The target is a response regulatory domain-containing protein.

Target sequence: MSDLLSGMRILVLEDEVLIAMDVEQLCRDNGAADVVVARNLAEIDTDRAAMEFQAAIVDVMLDGTSTLDFARHIHERNVPFVFASGYTDLDEIFAAFPDIAVIGKPYSGSDLVEAGAAAAGRRPA

Starting nanobody sequence: QLQLVESGGGLVQAGGSMRLSCAASRNIDYYIMGWHRQAPGKQRELVAKIFLGNAYYADSVKGRFTISRDNTKNTVYLQMNSLKVEDTAVYYCAAWVLGSGDAYWGQGTQVTVSS

Backbone model:
């Protein structure tokens, strides 16, 4: 198994259960120390999440709510992350984060994991 | 020190096509590469960006423009089809280091679409 994510705690904001399960399993298969999945923003203590995770995979729209404010918060705290997009969201979101990758549907869990790892400075050997 | 040099701009008639190139001075595999444009009297706006083969497009160009990269040549392309007068702008290549806020910019290339 790869150790691309070795020792990392990964946050996954995804309200589609099967996608979230695939991403969680791929993170663990690549050596993640922990994976926390949240299906809505109410499940997360934002301040503590920004301090505890080495990377996040952030769906742009989570349970009908924009993750923009959350993304700004973790961006300001230098938490690496990537956006996963299931819809074309406001250009403002993506223009506001020129240094953050966006992975659009159809995406695989491996695409998301590779992008998240890259955001955290991890590269395949 | 990453240097970006745009080329391929010029004059084209509405409905026409044009391909812009952005040559990078070193490997661009793990940069977010993008194209921005600035029309007269307007703010610079994101047109397209690409990371590891995943491309995103502004709504105004979706379906007409395609961003691509050739990492063996450290070059990014913007294929522009079905051009409109509204696409007239200076087009800038940009490279962003993931999560750092640091960006490198080219000097721009003029695209002029005549009716």
């Amino acid at each position: 198994m790869s150790d691309l994510l070795s020792g990392m705690r990964i946050l996954v904001l995804e309200d589609e259960v099967l996608i979230a399960m695939d991403v969680e399993q791929l993170c663990r298969d690549n050596g993640a120390a922990d994976v926390v999945v949240a299906r809505n923003l109410a499940e997360i203590d934002t301040d503590r999440a920004a301090m505890e995770f080495q990377a996040a995979i952030v769906d742009v729209m989570l349970d009908g709510t924009s993750t923009l404010d959350f993304a700004r918060h973790i961006h300001e705290r230098n938490v690496p992350f990537v956006f996963a997009s299931g819809y074309t969201d406001l250009d403002e979101i993506f223009a506001a984060f020129p240094d953050i990758a966006v992975i659009g549907k159809p995406y695989s869990g491996s695409d998301l994991v590779e992008a998240g790892a890259a955001a955290a400075g991890r590269r395949p050997a | 020190q990453l240097q970006l040099v745009e080329s391929g701009g010029g004059l084209v008639q509405a409905g026409g096509s044009m391909r812009l190139s952005c040559a990078a001075s070193r490997n661009i595999d793990y940069y977010i590469m993008g194209w921005h444009r600035q029309a007269p009297g307007k703010q610079r706006e994101l047109v397209a960006k690409i990371f590891l083969g995943n491309a995103y497009y502004a709504d105004s160009v979706k379906g007409r423009f395609t961003i691509s990269r050739d990492n063996t040549k450290n070059t990014v392309y913007l294929q522009m089809n079905s051009l409109k007068v509204e696409d007239t702008a200076v087009y800038y290549c940009a490279a962003w280091v993931l999560g750092s806020g640091d960006a490198y910019w080219g000097q721009g290339t003029q695209v002029t679409v005549s009716s």

All structures and outcomes below are computed predictions, plausible but untested by measurement.

## Step 1: Ser100Thr

The binder's Ser100, in CDR3, only grazes target Asp99. Is the Ser100Thr variant predicted to bind more poorly than the starting design, our first incumbent? Yes, more poorly. It cannot be placed reliably on the target, perhaps because a branched side chain suits this loop badly.

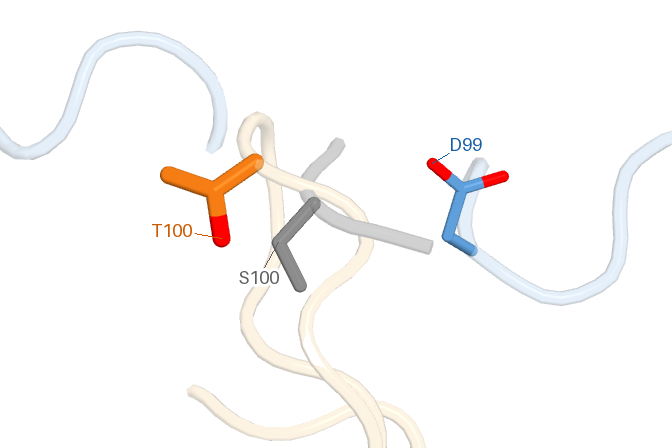
Ser100Thr beside target Asp99, with the old side chain gray, the new one orange and the target blue. Throughout, dashed lines are the polar contacts of just the one model drawn; the text follows the consensus of the predictions, so the two can differ.

## Step 2: Leu98Phe

Leu98 in CDR3 rests against target Ala118 and Ala119. Is Leu98Phe likely to make the binder stickier? No, binding is likely unchanged, and leucine stays. The ring keeps those contacts and reaches target Ala101, suggesting that either hydrophobic side chain covers this patch adequately.

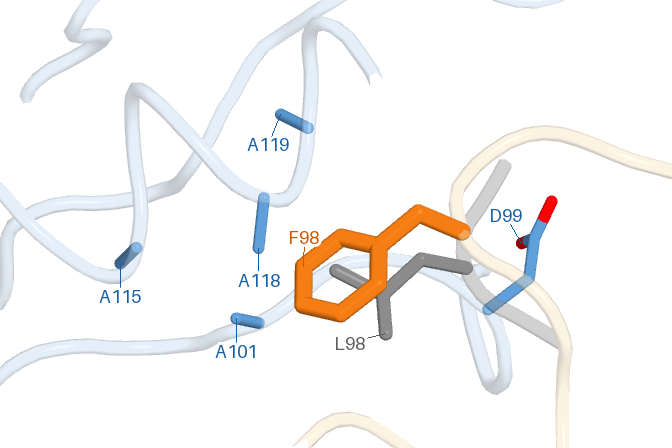
Leu98Phe with target Ala101, Ala118 and Ala119.

## Step 3: Tyr56Gly

Tyr56 in CDR2 lies against target Phe94. Is the Tyr56Gly variant predicted to be the better binder? Yes, and it becomes the incumbent. Glycine hardly reaches Phe94, so its own contacts do not explain the gain. Removing the ring may let neighboring residues settle closer.

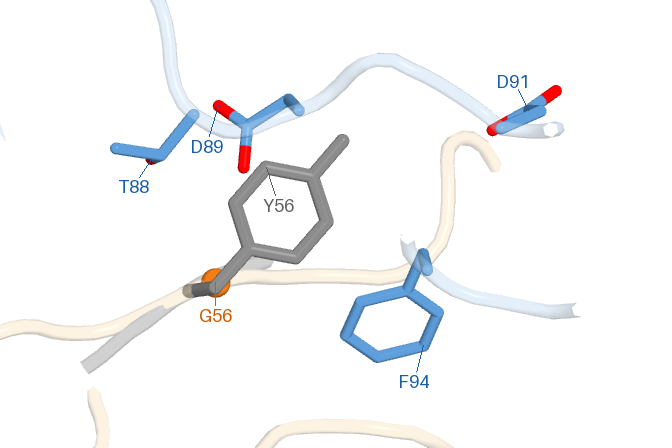
Tyr56Gly with target Asp91 and Phe94.

## Step 4: Tyr30Asn

Tyr30 in CDR1 leans on target Arg123 and Pro124. What happens to binding with Tyr30Asn? It likely drops sharply, so tyrosine stays. No dependable binding arrangement emerges, and the short amide probably cannot replace the ring's broad surface.

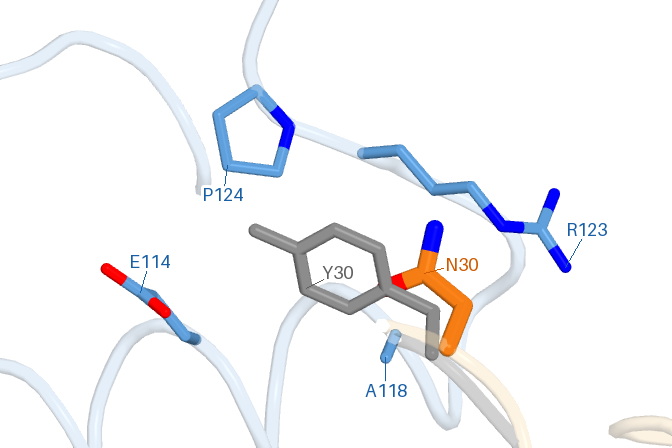
Tyr30Asn, overlaid on the incumbent's pose, with target Arg123 and Pro124.

## Step 5: Asn54Glu

Asn54 in CDR2 touches target Ile103 and hydrogen-bonds to target Asp111 and the Gly104 backbone. Is the Asn54Glu variant expected to be a poorer binder? Yes, far poorer, and it is set aside. Its placement is uncertain. Glutamate lacks the amide's hydrogen-bond donor and would bring negative charge near Asp111, either of which could hurt.

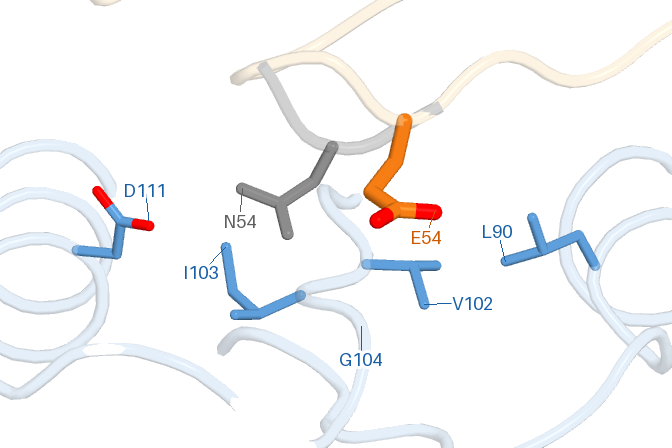
Asn54Glu with target Ile103, Gly104 and Asp111.

## Step 6: Ile32Asn

Ile32 in CDR1 nestles against target Asp99, Ile100 and Ala101. Is Ile32Asn likely to make the binder stickier? No, likely much less sticky, and the incumbent stands. The variant finds no convincing fit, probably because asparagine lacks the shape and hydrophobic surface this spot needs.

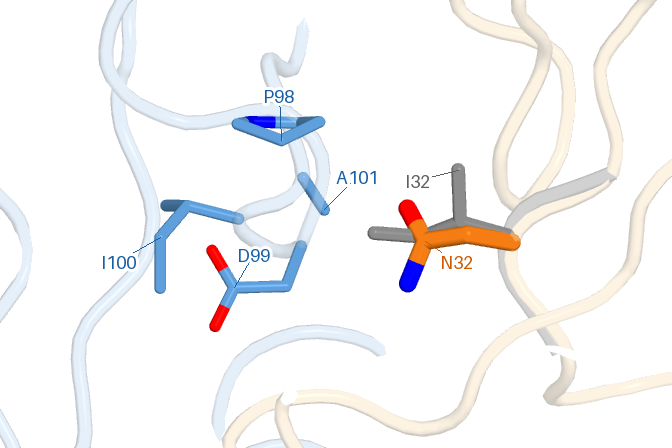
Ile32Asn, overlaid on the incumbent's pose, with target Asp99, Ile100 and Ala101.

## Step 7: Gly99Tyr

Gly99 in CDR3 shares a backbone-to-backbone hydrogen bond with target Asp99. Is the Gly99Tyr variant predicted to bind better? No, worse, so glycine stays. The modelled complex becomes unreliable. A large ring may crowd this close approach or distort the loop.

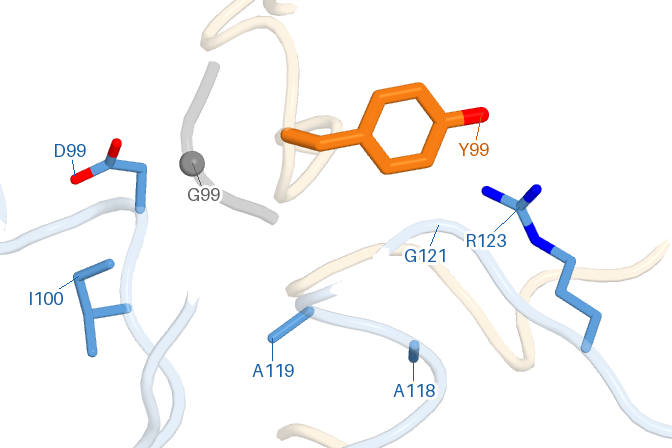
Gly99Tyr, overlaid on the incumbent's pose, with target Asp99, Ala119 and Arg123.

## Step 8: Leu52Tyr

Leu52 in CDR2 lies along the target helix at Asp111, Glu114 and Ala115. What happens to binding with Leu52Tyr? It likely falls steeply, and the change is dropped. No trustworthy pose results, possibly because the rigid ring cannot fit against the helix.

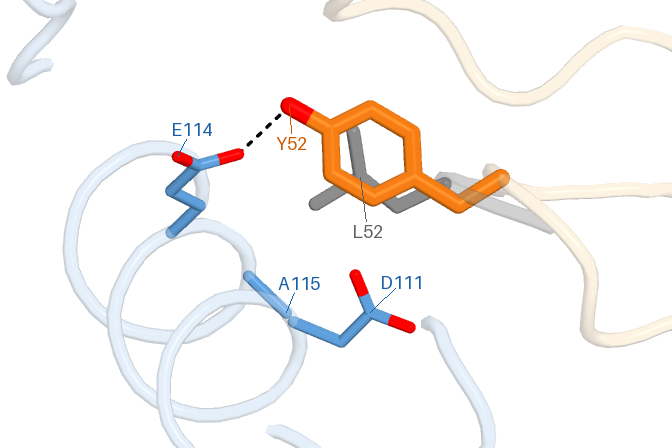
Leu52Tyr with target Asp111, Glu114 and Ala115.

## Step 9: Gly53Ser

Gly53 in CDR2 makes no lasting contact with the target. Is the Gly53Ser variant predicted to be a poorer binder? No, a better one, and it becomes the incumbent. Serine hydrogen-bonds to target Asp111, and this added polar link probably accounts for the gain.

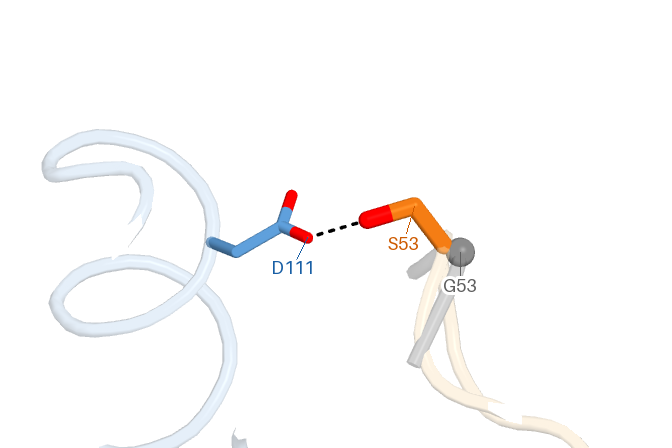
Gly53Ser with target Asp111.

## Step 10: Tyr57Phe

Tyr57 in CDR2 brushes target Asp91 and Phe94. Is Tyr57Phe likely to make the binder stickier? No, binding is likely unchanged, and tyrosine stays. Phenylalanine skims the same residues and target Asp89, while binder Ser100 gains a backbone hydrogen bond to target Asp99. The hydroxyl appears dispensable.

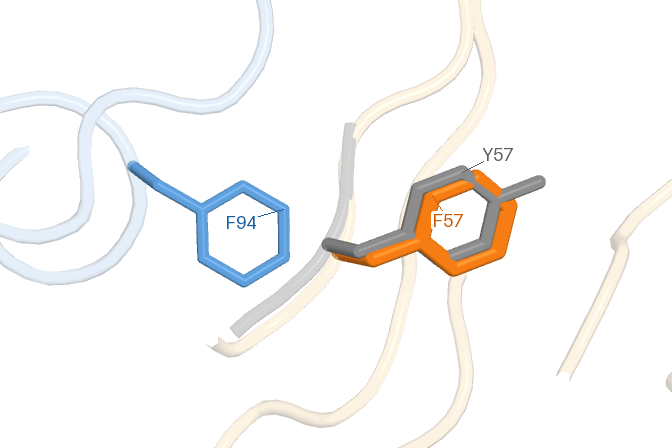
Tyr57Phe with target Phe94.

## Step 11: Leu52Tyr beside Ser53

With Ser53 in place, Leu52 in CDR2 rests on target Asp111. Is the Leu52Tyr variant predicted to be the better binder here? No, far worse, and leucine remains. Again the binder has no reliable placement, suggesting that the neighboring serine does nothing to accommodate the ring.

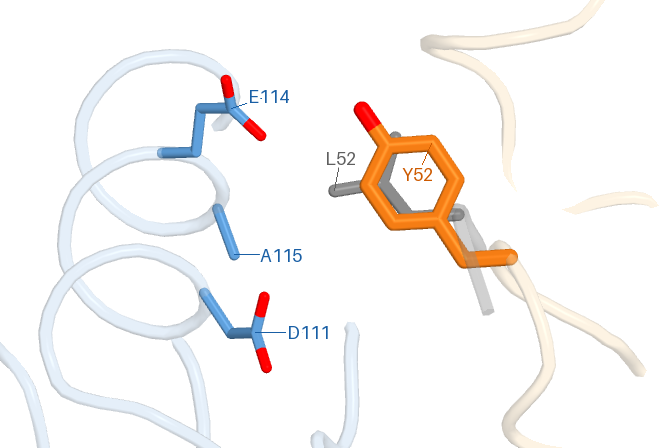
Leu52Tyr near target Asp111, Glu114 and Ala115.

## Step 12: Leu52Lys

The binder's Leu52 still sits against target Asp111. What happens to binding with Leu52Lys? It likely stays put, so the incumbent holds. Lysine keeps that contact and forms a salt bridge with target Glu114. Binder Leu98 gains contact with target Ala115, but binder Gly101 loses its backbone hydrogen bond to target Asp99. A flexible chain seems to fit where tyrosine does not, though gains and losses may cancel.

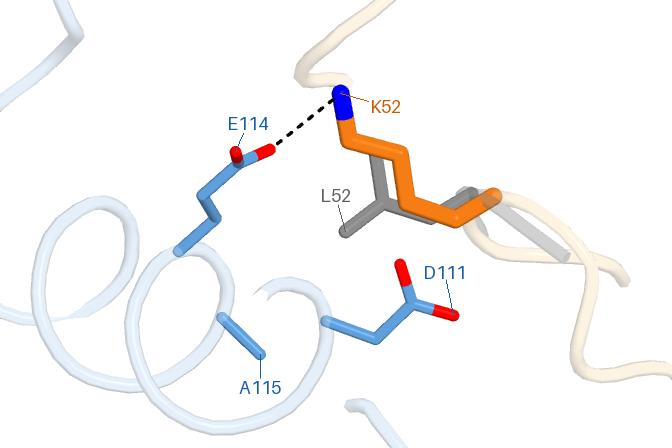
Leu52Lys with target Asp111, Glu114 and Ala115.

## Step 13: Phe51Tyr

Phe51 in CDR2 covers target Ala101 and Ala115. Is the Phe51Tyr variant expected to bind more poorly? Yes, so phenylalanine stays. Tyrosine lands elsewhere, on target Val17 and Leu18. Binder Leu98 loses target Ala119, and binder Gly101 loses its bond to target Asp99. The nonpolar alanine patch may reject the hydroxyl, shifting the pose.

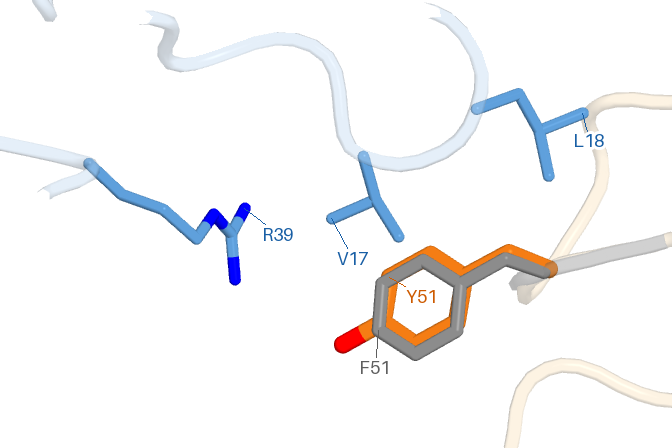
Phe51Tyr, with the old binder overlaid on the new pose, near target Val17, Leu18 and Arg39.

## Step 14: Trp96Tyr

Trp96 in CDR3 presses on target Pro98 and Asp99. Is Trp96Tyr likely to make the binder stickier? Yes, likely stickier, and the variant becomes the incumbent. Tyrosine keeps these contacts, and binder Ala58 now meets target Phe94. The smaller ring may let the surfaces sit more snugly.

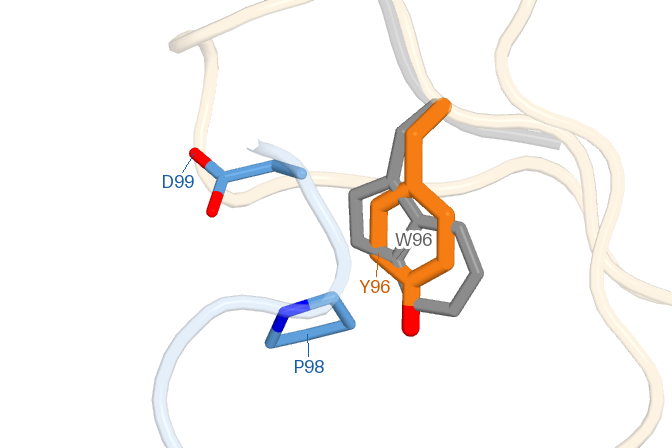
Trp96Tyr with target Pro98 and Asp99.

## Step 15: Tyr30His

Tyr30 in CDR1 now hydrogen-bonds to target Glu114 and rests on target Pro124. Is the Tyr30His variant predicted to bind better? No, far worse, and it is discarded. Histidine holds no consistent contact, while binder Leu46 and Ala58 lose target Pro98 and Phe94, respectively. Like asparagine, it probably lacks tyrosine's reach and surface.

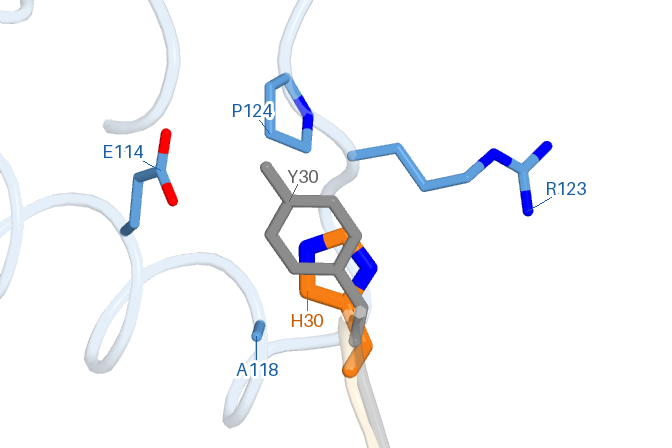
Tyr30His with target Glu114, Arg123 and Pro124.

## Step 16: Ile32Leu

Ile32 in CDR1 still contacts target Asp99, Ile100 and Ala101. What happens to binding with Ile32Leu? It likely goes down, so isoleucine stays. Leucine loses Ala101, and hydrogen bonds vanish from binder Tyr30 to target Glu114 and from binder Gly99 and Gly101 to target Asp99. Binder Phe51 and Leu98 pick up target Ala118 and Ala101, respectively, apparently without compensating. Shape seems to matter here as well as hydrophobicity.

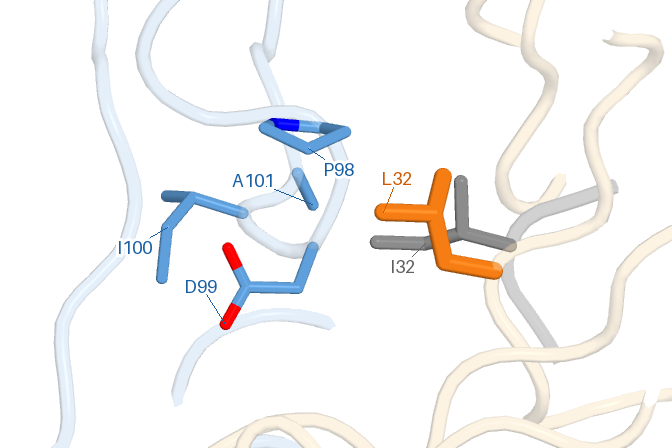
Ile32Leu with target Asp99, Ile100 and Ala101.

## Step 17: Tyr57Asp

Tyr57 in CDR2 only just reaches target Phe94. Is the Tyr57Asp variant predicted to be a poorer binder? No, an equivalent one, and the incumbent stays. Aspartate makes the same faint contact, suggesting that this side chain contributes little.

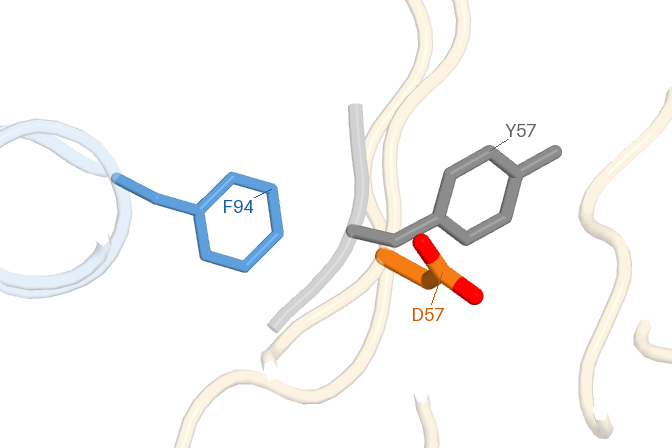
Tyr57Asp with target Phe94.

## Step 18: Ser53His

Ser53 in CDR2 hydrogen-bonds to target Asp111. Is Ser53His likely to make the binder stickier? No, binding is likely unchanged, and serine is kept. Histidine also bonds to Asp111 and lies against it, so the hydrogen bond probably matters more than size.

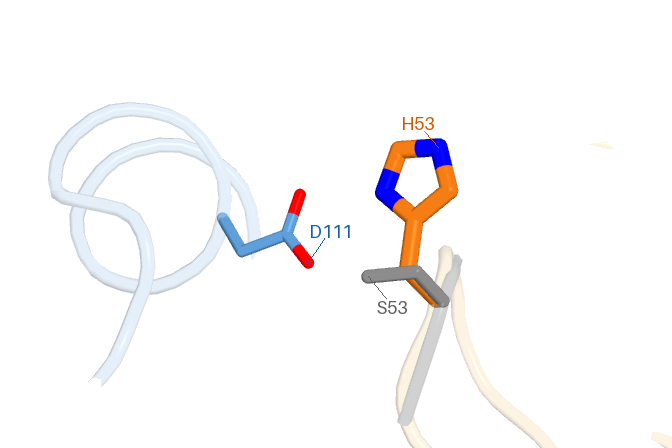
Ser53His with target Asp111.

## The final design and what this target favors

The best design carries Gly53Ser, Tyr56Gly and Trp96Tyr. It is predicted to bind far better than the start, with a confidently modelled interface.

Final sequence: QLQLVESGGGLVQAGGSMRLSCAASRNIDYYIMGWHRQAPGKQRELVAKIFLSNAGYADSVKGRFTISRDNTKNTVYLQMNSLKVEDTAVYYCAAYVLGSGDAYWGQGTQVTVSS

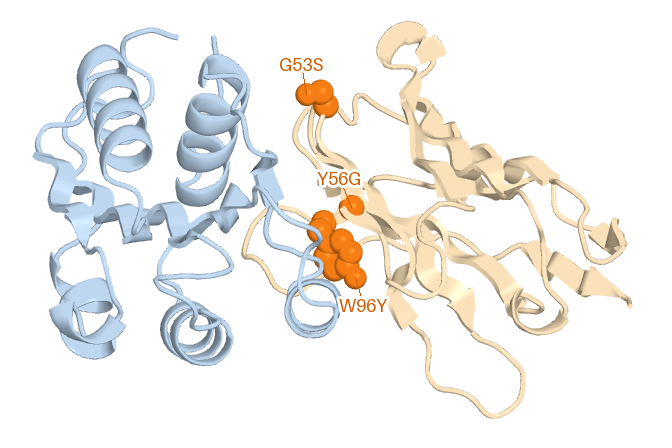
The final complex, with the target pale blue, the binder pale orange and the side chains that differ from the start as orange spheres.

The predictions favor a close fit around the target's Phe94 to Ala101 stretch. On the binder, that means isoleucine at 32, tyrosine over tryptophan at 96, glycine over tyrosine at 56, and a compact Gly99, Ser100, Gly101 segment whose backbone bonds to target Asp99. Binder Lys49, never varied, hydrogen-bonds to the backbone of the same stretch.

Along the target's Asp111 to Ala119 helix, they favor nonpolar side chains over the alanines: phenylalanine at binder position 51, and leucine or phenylalanine at 98. The acidic residues suit hydrogen-bond donors, with binder Asn54 and serine or histidine at 53 facing Asp111, and binder Tyr30 reaching Glu114. Binder position 52 accepts leucine or lysine, and 57 tolerates a ring or an acid.

The predictions disfavor tyrosine at binder positions 51, 52 and 99, glutamate at 54, threonine at 100, shorter side chains at 30, and asparagine or even leucine at 32.